# Tuning a minibinder against a putative single-stranded DNA-binding protein

The target is a putative single-stranded DNA-binding protein from a viral metagenome.

Target sequence: MNYNLAVLGGNLTRDPELRYTSNGQAVVDMSLAVNRRYSLDGEKKSEVSFFNIVAWGKQAEACANYLAKGSSVLVEGRLQQDTWEKDGQKRSAVKVIANRVEFLGGKKDKDEYYEDKERQQERKEEPVKDEEDESIPF

Starting binder: GIYEKMRRLDYILDNVKIPDDKITEEVRSLVREMAKEVLKLGDEDIRYDFLVLAWNGYNLLLYDDSIMELMKEVN

Predicted starting complex, target first:
């Protein structure tokens, strides 16, 4: 059997980290936040998972040049398990080796984002005054 | 509010090249304080934004089991 496919959609948590091997081959490391939405006992729930993505060659350079923190992407690739030993314990981690990275959207201005979110939160906390104000003489 | 703390944390994480103990402790304190607010608010968008920032802080500076456990509690 020779089959290993992963397809993940989400947003970058940081700017891509471009580097070069001793042989001069480009490699990029990216971290992808992926939401999972589900229902439990009639209640809507969500959770986020973080995946390490690696891309090579010209694709790595393209990712570093065009993607940034917050960029939306779709990644098609394969899972690679790395194993090692630390302090006498066997450790493992899984990364995604990208075959294709689709650029789905750009980032917004960071200051603008936080200002908009602060305004949205403040509006939710303010009471809506829609009643007539009747004066009652004492 | 919470987004003011998020903005501060985001700027610290974007600008730290060589972390020292003072910066690392400031980030740890911010993450812990923000987690308490996030749990109390119960807002899904706020939780997502926090978890992304906390994940970056963990991998860049903290690498701290107590922070990882806190993130699991929030998630």
């Amino acid at each position: 059997m020779n089959y290993n496919l992963a397809v993940l959609g989400g947003n970058l948590t940081r700017d891509p980290e471009l580097r070069y091997t001793s042989n001069g081959q480009a490699v990029v490391d990216m971290s992808l936040a992926v939401n999972r939405r589900y229902s439990l006992d009639g209640e809507k729930k969500s959770e986020v998972s973080f995946f390490n993505i690696v891309a090579w060659g010209k694709q790595a350079e393209a990712c570093a040049n065009y993607l940034a923190k917050g960029s939306s992407v779709l990644v098609e690739g394969r899972l690679q398990q790395d194993t090692w030993e630390k302090d006498g314990q066997k450790r493992s981690a899984v990364k995604v080796i990208a075959n294709r990275v689709e650029f789905l959207g750009g980032k917004k201005d960071k200051d603008e984002y936080y200002e908009d979110k602060e305004r949205q939160q403040e509006r939710k906390e303010e009471p809506v005054k829609d009643e007539e104000d009747e004066s009652i003489p004492f | 509010g919470i987004y003011e703390k998020m903005r501060r944390l985001d700027y610290i994480l974007d600008n730290v090249k060589i972390p020292d103990d003072k910066i690392t402790e400031e980030v740890r304190s911010l993450v812990r304080e923000m987690a308490k607010e996030v749990l109390k608010l119960g807002d899904e968008d706020i939780r997502y934004d926090f978890l992304v920032l906390a994940w970056n802080g963990y991998n860049l500076l903290l690498y701290d089991d107590s922070i990882m456990e806190l993130m699991k509690e929030v998630n």

All structures and shifts in binding described here are computed predictions, not experimental observations.

## 1. Leu53 to Tyr

Problem: The starting binder is the first template. What does changing its Leu53 to Tyr, in helix 3, do?

Solution: The candidate ranks lower. Leu53 only grazes target Lys69 and Tyr114, and the tyrosine version cannot be placed reliably on the target. A larger, more polar side chain may fit poorly here.

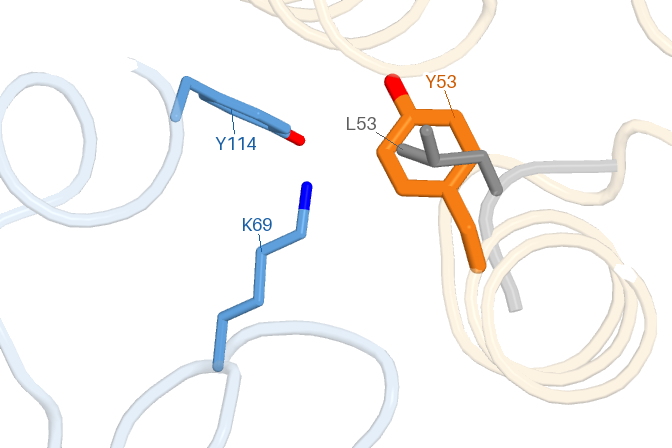
Leu53 to Tyr on the template's pose, with the old side chain gray, the new one orange, and target Lys69 and Tyr114 blue. Each close-up shows one of several predicted models, with close polar atoms joined by dashes; some don't hold up in repeat predictions, and the text doesn't count them.

## 2. Leu51 to Ile

Problem: How does binder Leu51 to Ile, also in helix 3, fare?

Solution: Predicted affinity falls. Leu51 rests against target Val48 and Phe50, while the candidate's position is uncertain. Isoleucine is similarly hydrophobic but branches nearer the backbone, so shape probably matters.

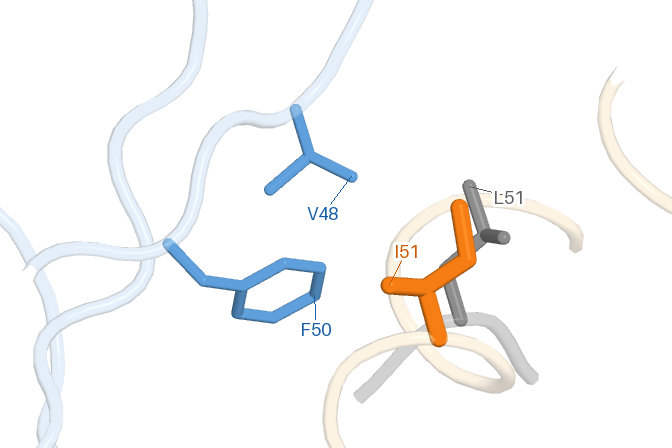
Leu51 to Ile on the template's pose, with target Val48 and Phe50.

## 3. Met6 to Glu

Problem: What follows from changing binder Met6 to Glu in helix 1?

Solution: Computed binding goes down sharply. Met6 lies against target Tyr114, and no dependable complex emerges with glutamate. A charged group is likely a poor substitute for methionine against an aromatic ring.

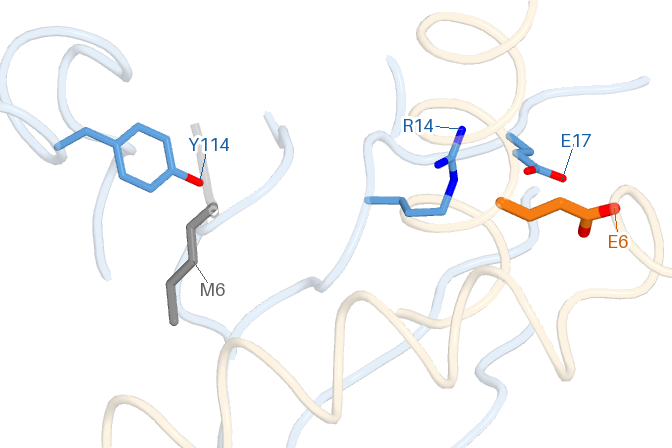
Met6 to Glu on the template's pose, with target Arg14, Glu17 and Tyr114.

## 4. Leu53 to Trp

Problem: Where does binder Leu53 to Trp, in helix 3, rank?

Solution: It ranks far lower than the template. Leucine's light contact with target Lys69 and Tyr114 gives way to an uncertain pose. Together with the tyrosine result, this suggests little room for a ring.

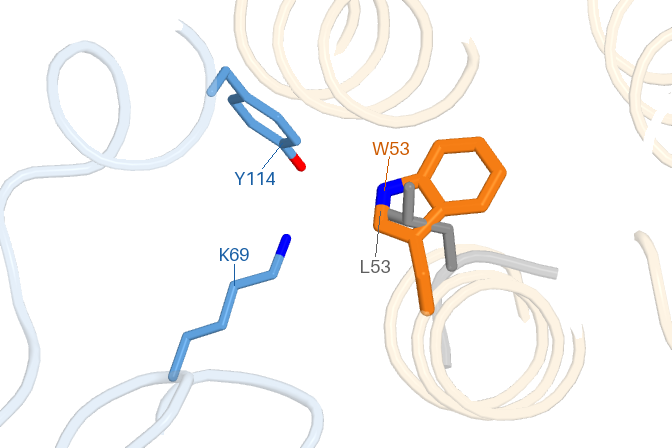
Leu53 to Trp on the template's pose, with target Lys69 and Tyr114.

## 5. Asn75 to Gln

Problem: What is the effect of Asn75 to Gln in the binder's terminal loop?

Solution: The predicted effect is negative. Asn75 touches target Glu47 and hydrogen-bonds to the backbone of target Val48. Glutamine's extra carbon may misalign the amide, though the candidate's pose is too uncertain to tell.

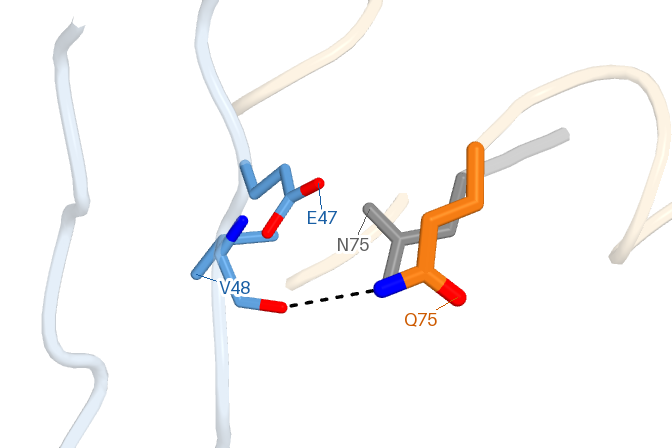
Asn75 to Gln, with target Glu47 and Val48.

## 6. Leu51 to Phe

Problem: How does binder Leu51 to Phe, in helix 3, compare?

Solution: The candidate scores below the template, with no reliable placement. Since isoleucine also loses ground, target Val48 and Phe50 appear to favor leucine's shape over hydrophobicity alone.

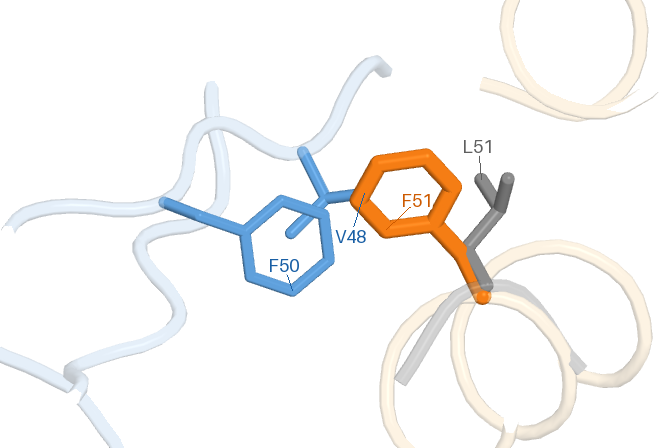
Leu51 to Phe on the template's pose, with target Val48 and Phe50.

## 7. Tyr3 to Lys

Problem: What happens on changing binder Tyr3 to Lys in helix 1?

Solution: Predicted affinity falls steeply. Tyr3 sits against target Tyr114, Lys117 and Glu118, whereas the lysine version has no trustworthy pose. Losing the broad ring may cost packing, and target Lys117 may repel the new charge.

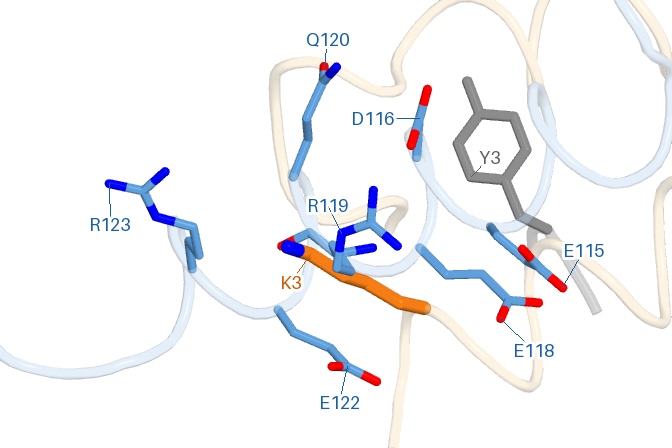
Tyr3 to Lys on the template's pose, with target residues including Glu115, Glu118 and Arg119.

## 8. Asp45 to Glu

Problem: What does binder Asp45 to Glu do in helix 3?

Solution: Computed binding goes up greatly, and this candidate becomes the template. Asp45 hardly reaches target Lys117, but Glu45 forms a salt bridge with it, plausibly because the same charge now extends farther.

Contacts also appear along helix 1. Binder Tyr3 meets target Gln121, binder Arg7 forms a salt bridge with target Glu118, and the backbone of binder Leu13 hydrogen-bonds to target Arg14.

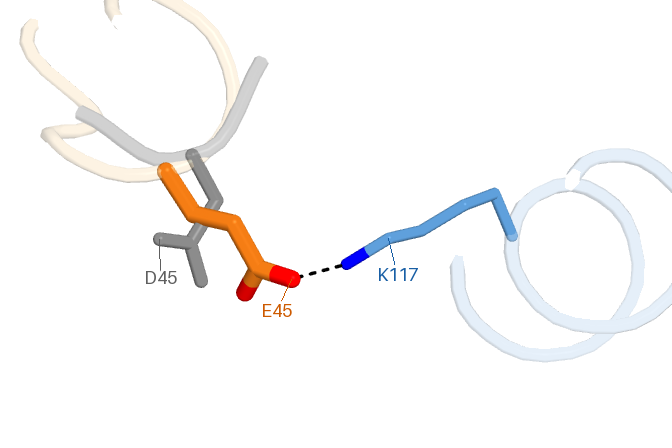
Asp45 to Glu, with target Lys117.

## 9. Lys40 to Ala

Problem: With Glu45 in place, how does binder Lys40 to Ala, in helix 2, fare?

Solution: It scores far below the template. Neither residue touches the target consistently, yet the helix 1 contacts gained with Glu45 disappear. Instead, binder Tyr3 makes a backbone hydrogen bond to target Glu118, and binder Tyr48 meets target Asn35. Lys40 may act indirectly, through charge or helix positioning.

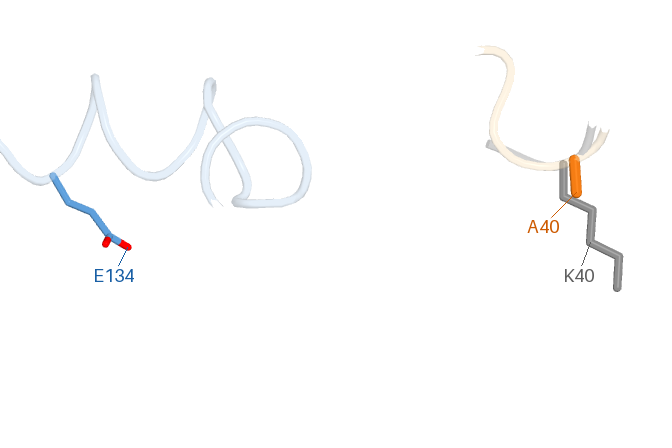
Lys40 to Ala, with target Glu134.

## 10. Val27 to Ile

Problem: What comes of changing binder Val27 to Ile in helix 2?

Solution: Predicted affinity rises, and Ile27 joins Glu45 in the template. Neither valine nor isoleucine makes lasting contact with the target, so the contacts do not explain the gain. The extra carbon might improve the binder's own packing.

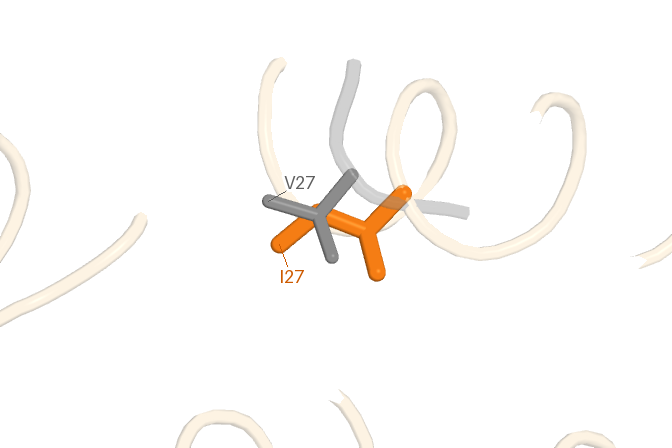
Val27 to Ile, with no target residue close enough to draw.

## 11. Tyr48 to Val

Problem: Where does binder Tyr48 to Val, in helix 3, rank?

Solution: The candidate ranks much lower. Tyrosine spans target Ala33 and Val48, while the new valine reaches only the target's Val48. The smaller side chain probably covers too little of these strands, and valine also tends to suit helices less well.

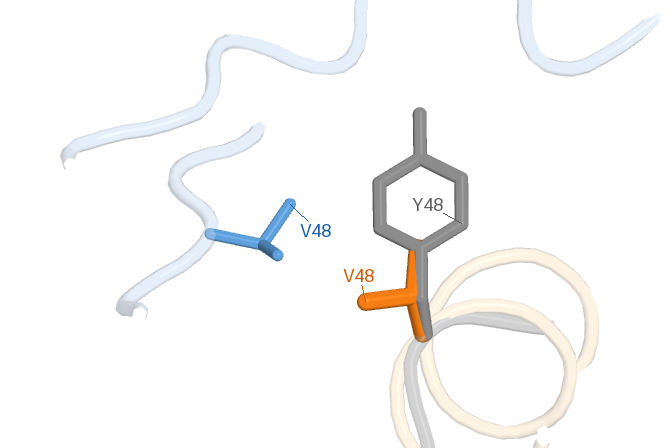
Binder Tyr48 to Val, with target Val48 and the template laid onto the new pose.

## 12. Ser29 to Thr

Problem: What is the effect of binder Ser29 to Thr in helix 2?

Solution: Computed binding is about unchanged, and the template keeps Ser29. Neither side chain engages the target steadily, which may be why an added methyl group matters little.

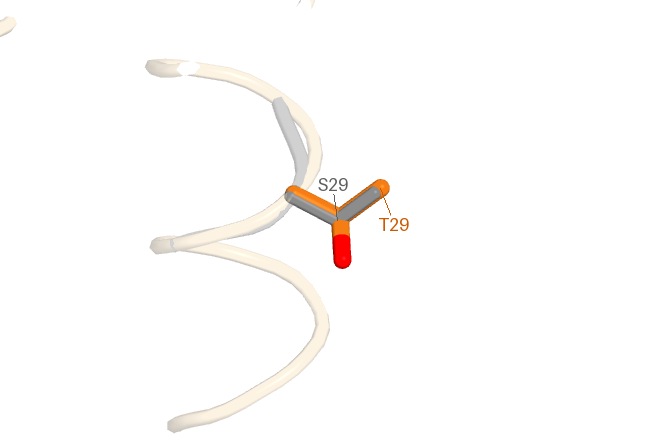
Ser29 to Thr, overlaid on the new pose, with no target residue near enough to show.

## 13. Tyr63 to Phe

Problem: What happens when Tyr63, in a binder loop, changes to Phe?

Solution: The predicted effect is strongly negative. Tyr63 nestles against target Trp84 and Ala93, and its backbone hydrogen-bonds to target Arg91. Phe63 holds none of these contacts. Binder Val52 also loses its packing with target Phe50, binder Asn56 its packing with target Arg14, and binder Asn59 its hydrogen bond to target Asn52. Only a hydroxyl is removed, so that group may help seat the loop.

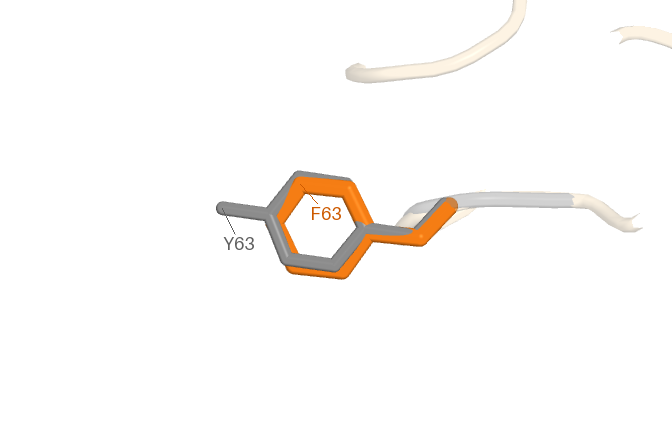
Tyr63 to Phe, overlaid on the new pose, with no target residue within drawing range.

## 14. Asp49 to Glu

Problem: How does binder Asp49 to Glu, in helix 3, compare?

Solution: It scores roughly level with the template, which keeps Asp49. Although Asp49 contacts target Tyr113 in the starting design, neither acid has a steady target partner now. Extra length apparently offers little here.

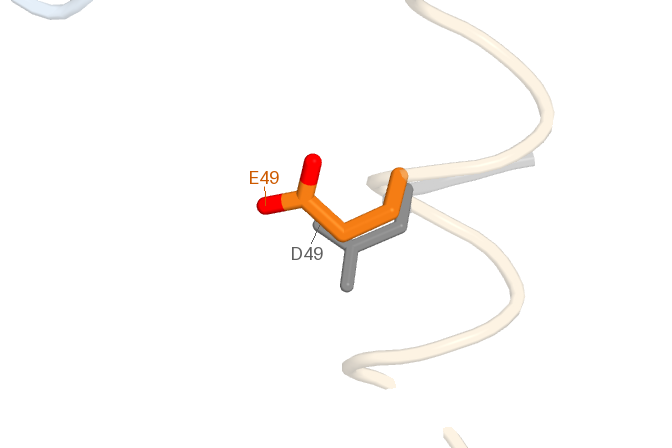
Asp49 to Glu, with no target residue close enough to draw.

## 15. Met71 to Ile

Problem: What follows from binder Met71 to Ile in helix 4?

Solution: Computed binding goes down. Met71 leans on target Phe50, which the shorter, branched isoleucine seems unable to reach. Binder Arg47 also loses a hydrogen bond to target Ser46, while binder Val52 and Trp55 lose their packing against target Phe50 and Thr13, respectively.

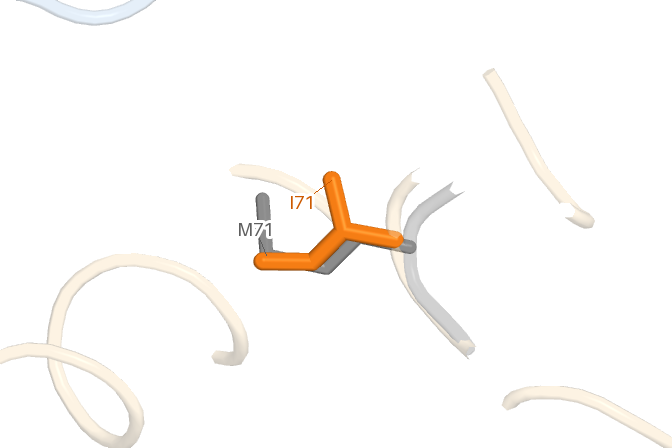
Met71 to Ile, overlaid on the new pose, with no target residue near enough to show.

## 16. Val52 to Trp

Problem: What does changing binder Val52 to Trp do in helix 3?

Solution: Predicted affinity falls a long way. Val52 fits against target Thr13 and Phe50, and the tryptophan candidate finds no convincing placement. Its bulky rings probably crowd this part of the interface.

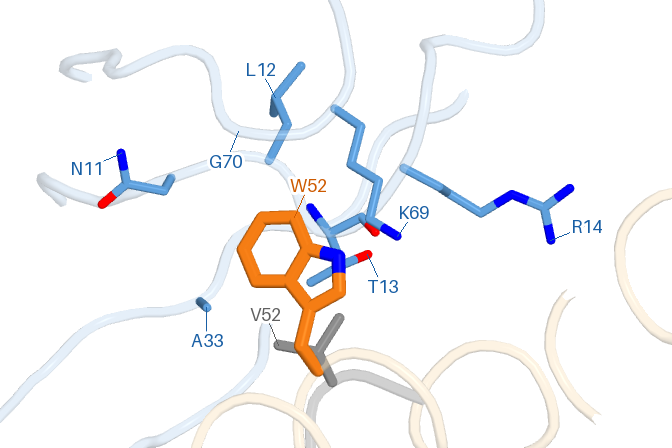
Val52 to Trp on the template's pose, with target residues including Asn11, Thr13, Arg14 and Ala33.

## What this target wants from a binder

The best design carries Asp45 to Glu and Val27 to Ile. It ranks far higher than the start, and its interface is predicted with confidence.

Final binder: GIYEKMRRLDYILDNVKIPDDKITEEIRSLVREMAKEVLKLGDEEIRYDFLVLAWNGYNLLLYDDSIMELMKEVN

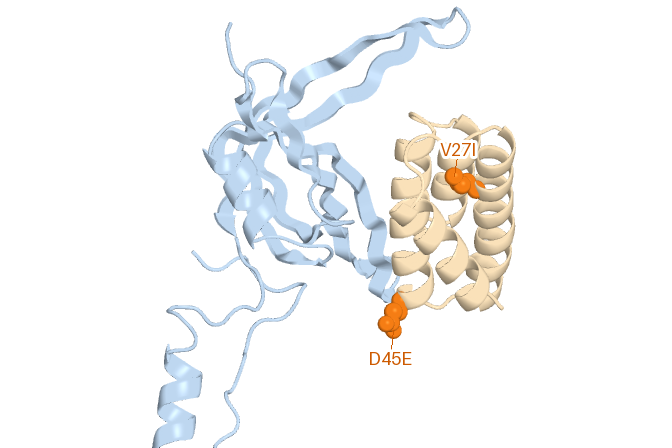
The final complex, with the target pale blue, the binder pale orange, and binder Ile27 and Glu45 as orange spheres.

The predictions favor a closely fitted hydrophobic face on binder helix 3, where Tyr48, Leu51, Val52 and Trp55 together cover target Thr13, Ala33, Val48 and Phe50. Among the residues compared, they prefer a large aromatic at binder position 48, leucine at 51 and a compact side chain at 52. Beyond this helix, they favor tyrosine with its hydroxyl at 63 and long, flexible methionine at 71.

Polar contacts surround this face. Binder Glu44 and Arg47 hydrogen-bond to target Ser46, binder Trp55 to target Ser31, binder Asn56 to target Thr13, and binder Asn59 to target Asn52, while binder Asp65 pairs with target Arg91. No candidate tests these positions. At binder position 75, the shorter amide is favored against the target's backbone.

Glutamate is favored at binder position 45, although its salt bridge to target Lys117 is not among the final design's steady contacts, so that explanation is tentative. Binder Tyr3, Met6, Ile27 and Lys40 are likewise preferred without steady contacts in the final complex.

The predictions argue against rings at binder positions 51 to 53, the charged replacements tried at 3 and 6, and branching near the backbone at 48, 51 and 71. They also caution against treating a residue as expendable because it does not touch the target.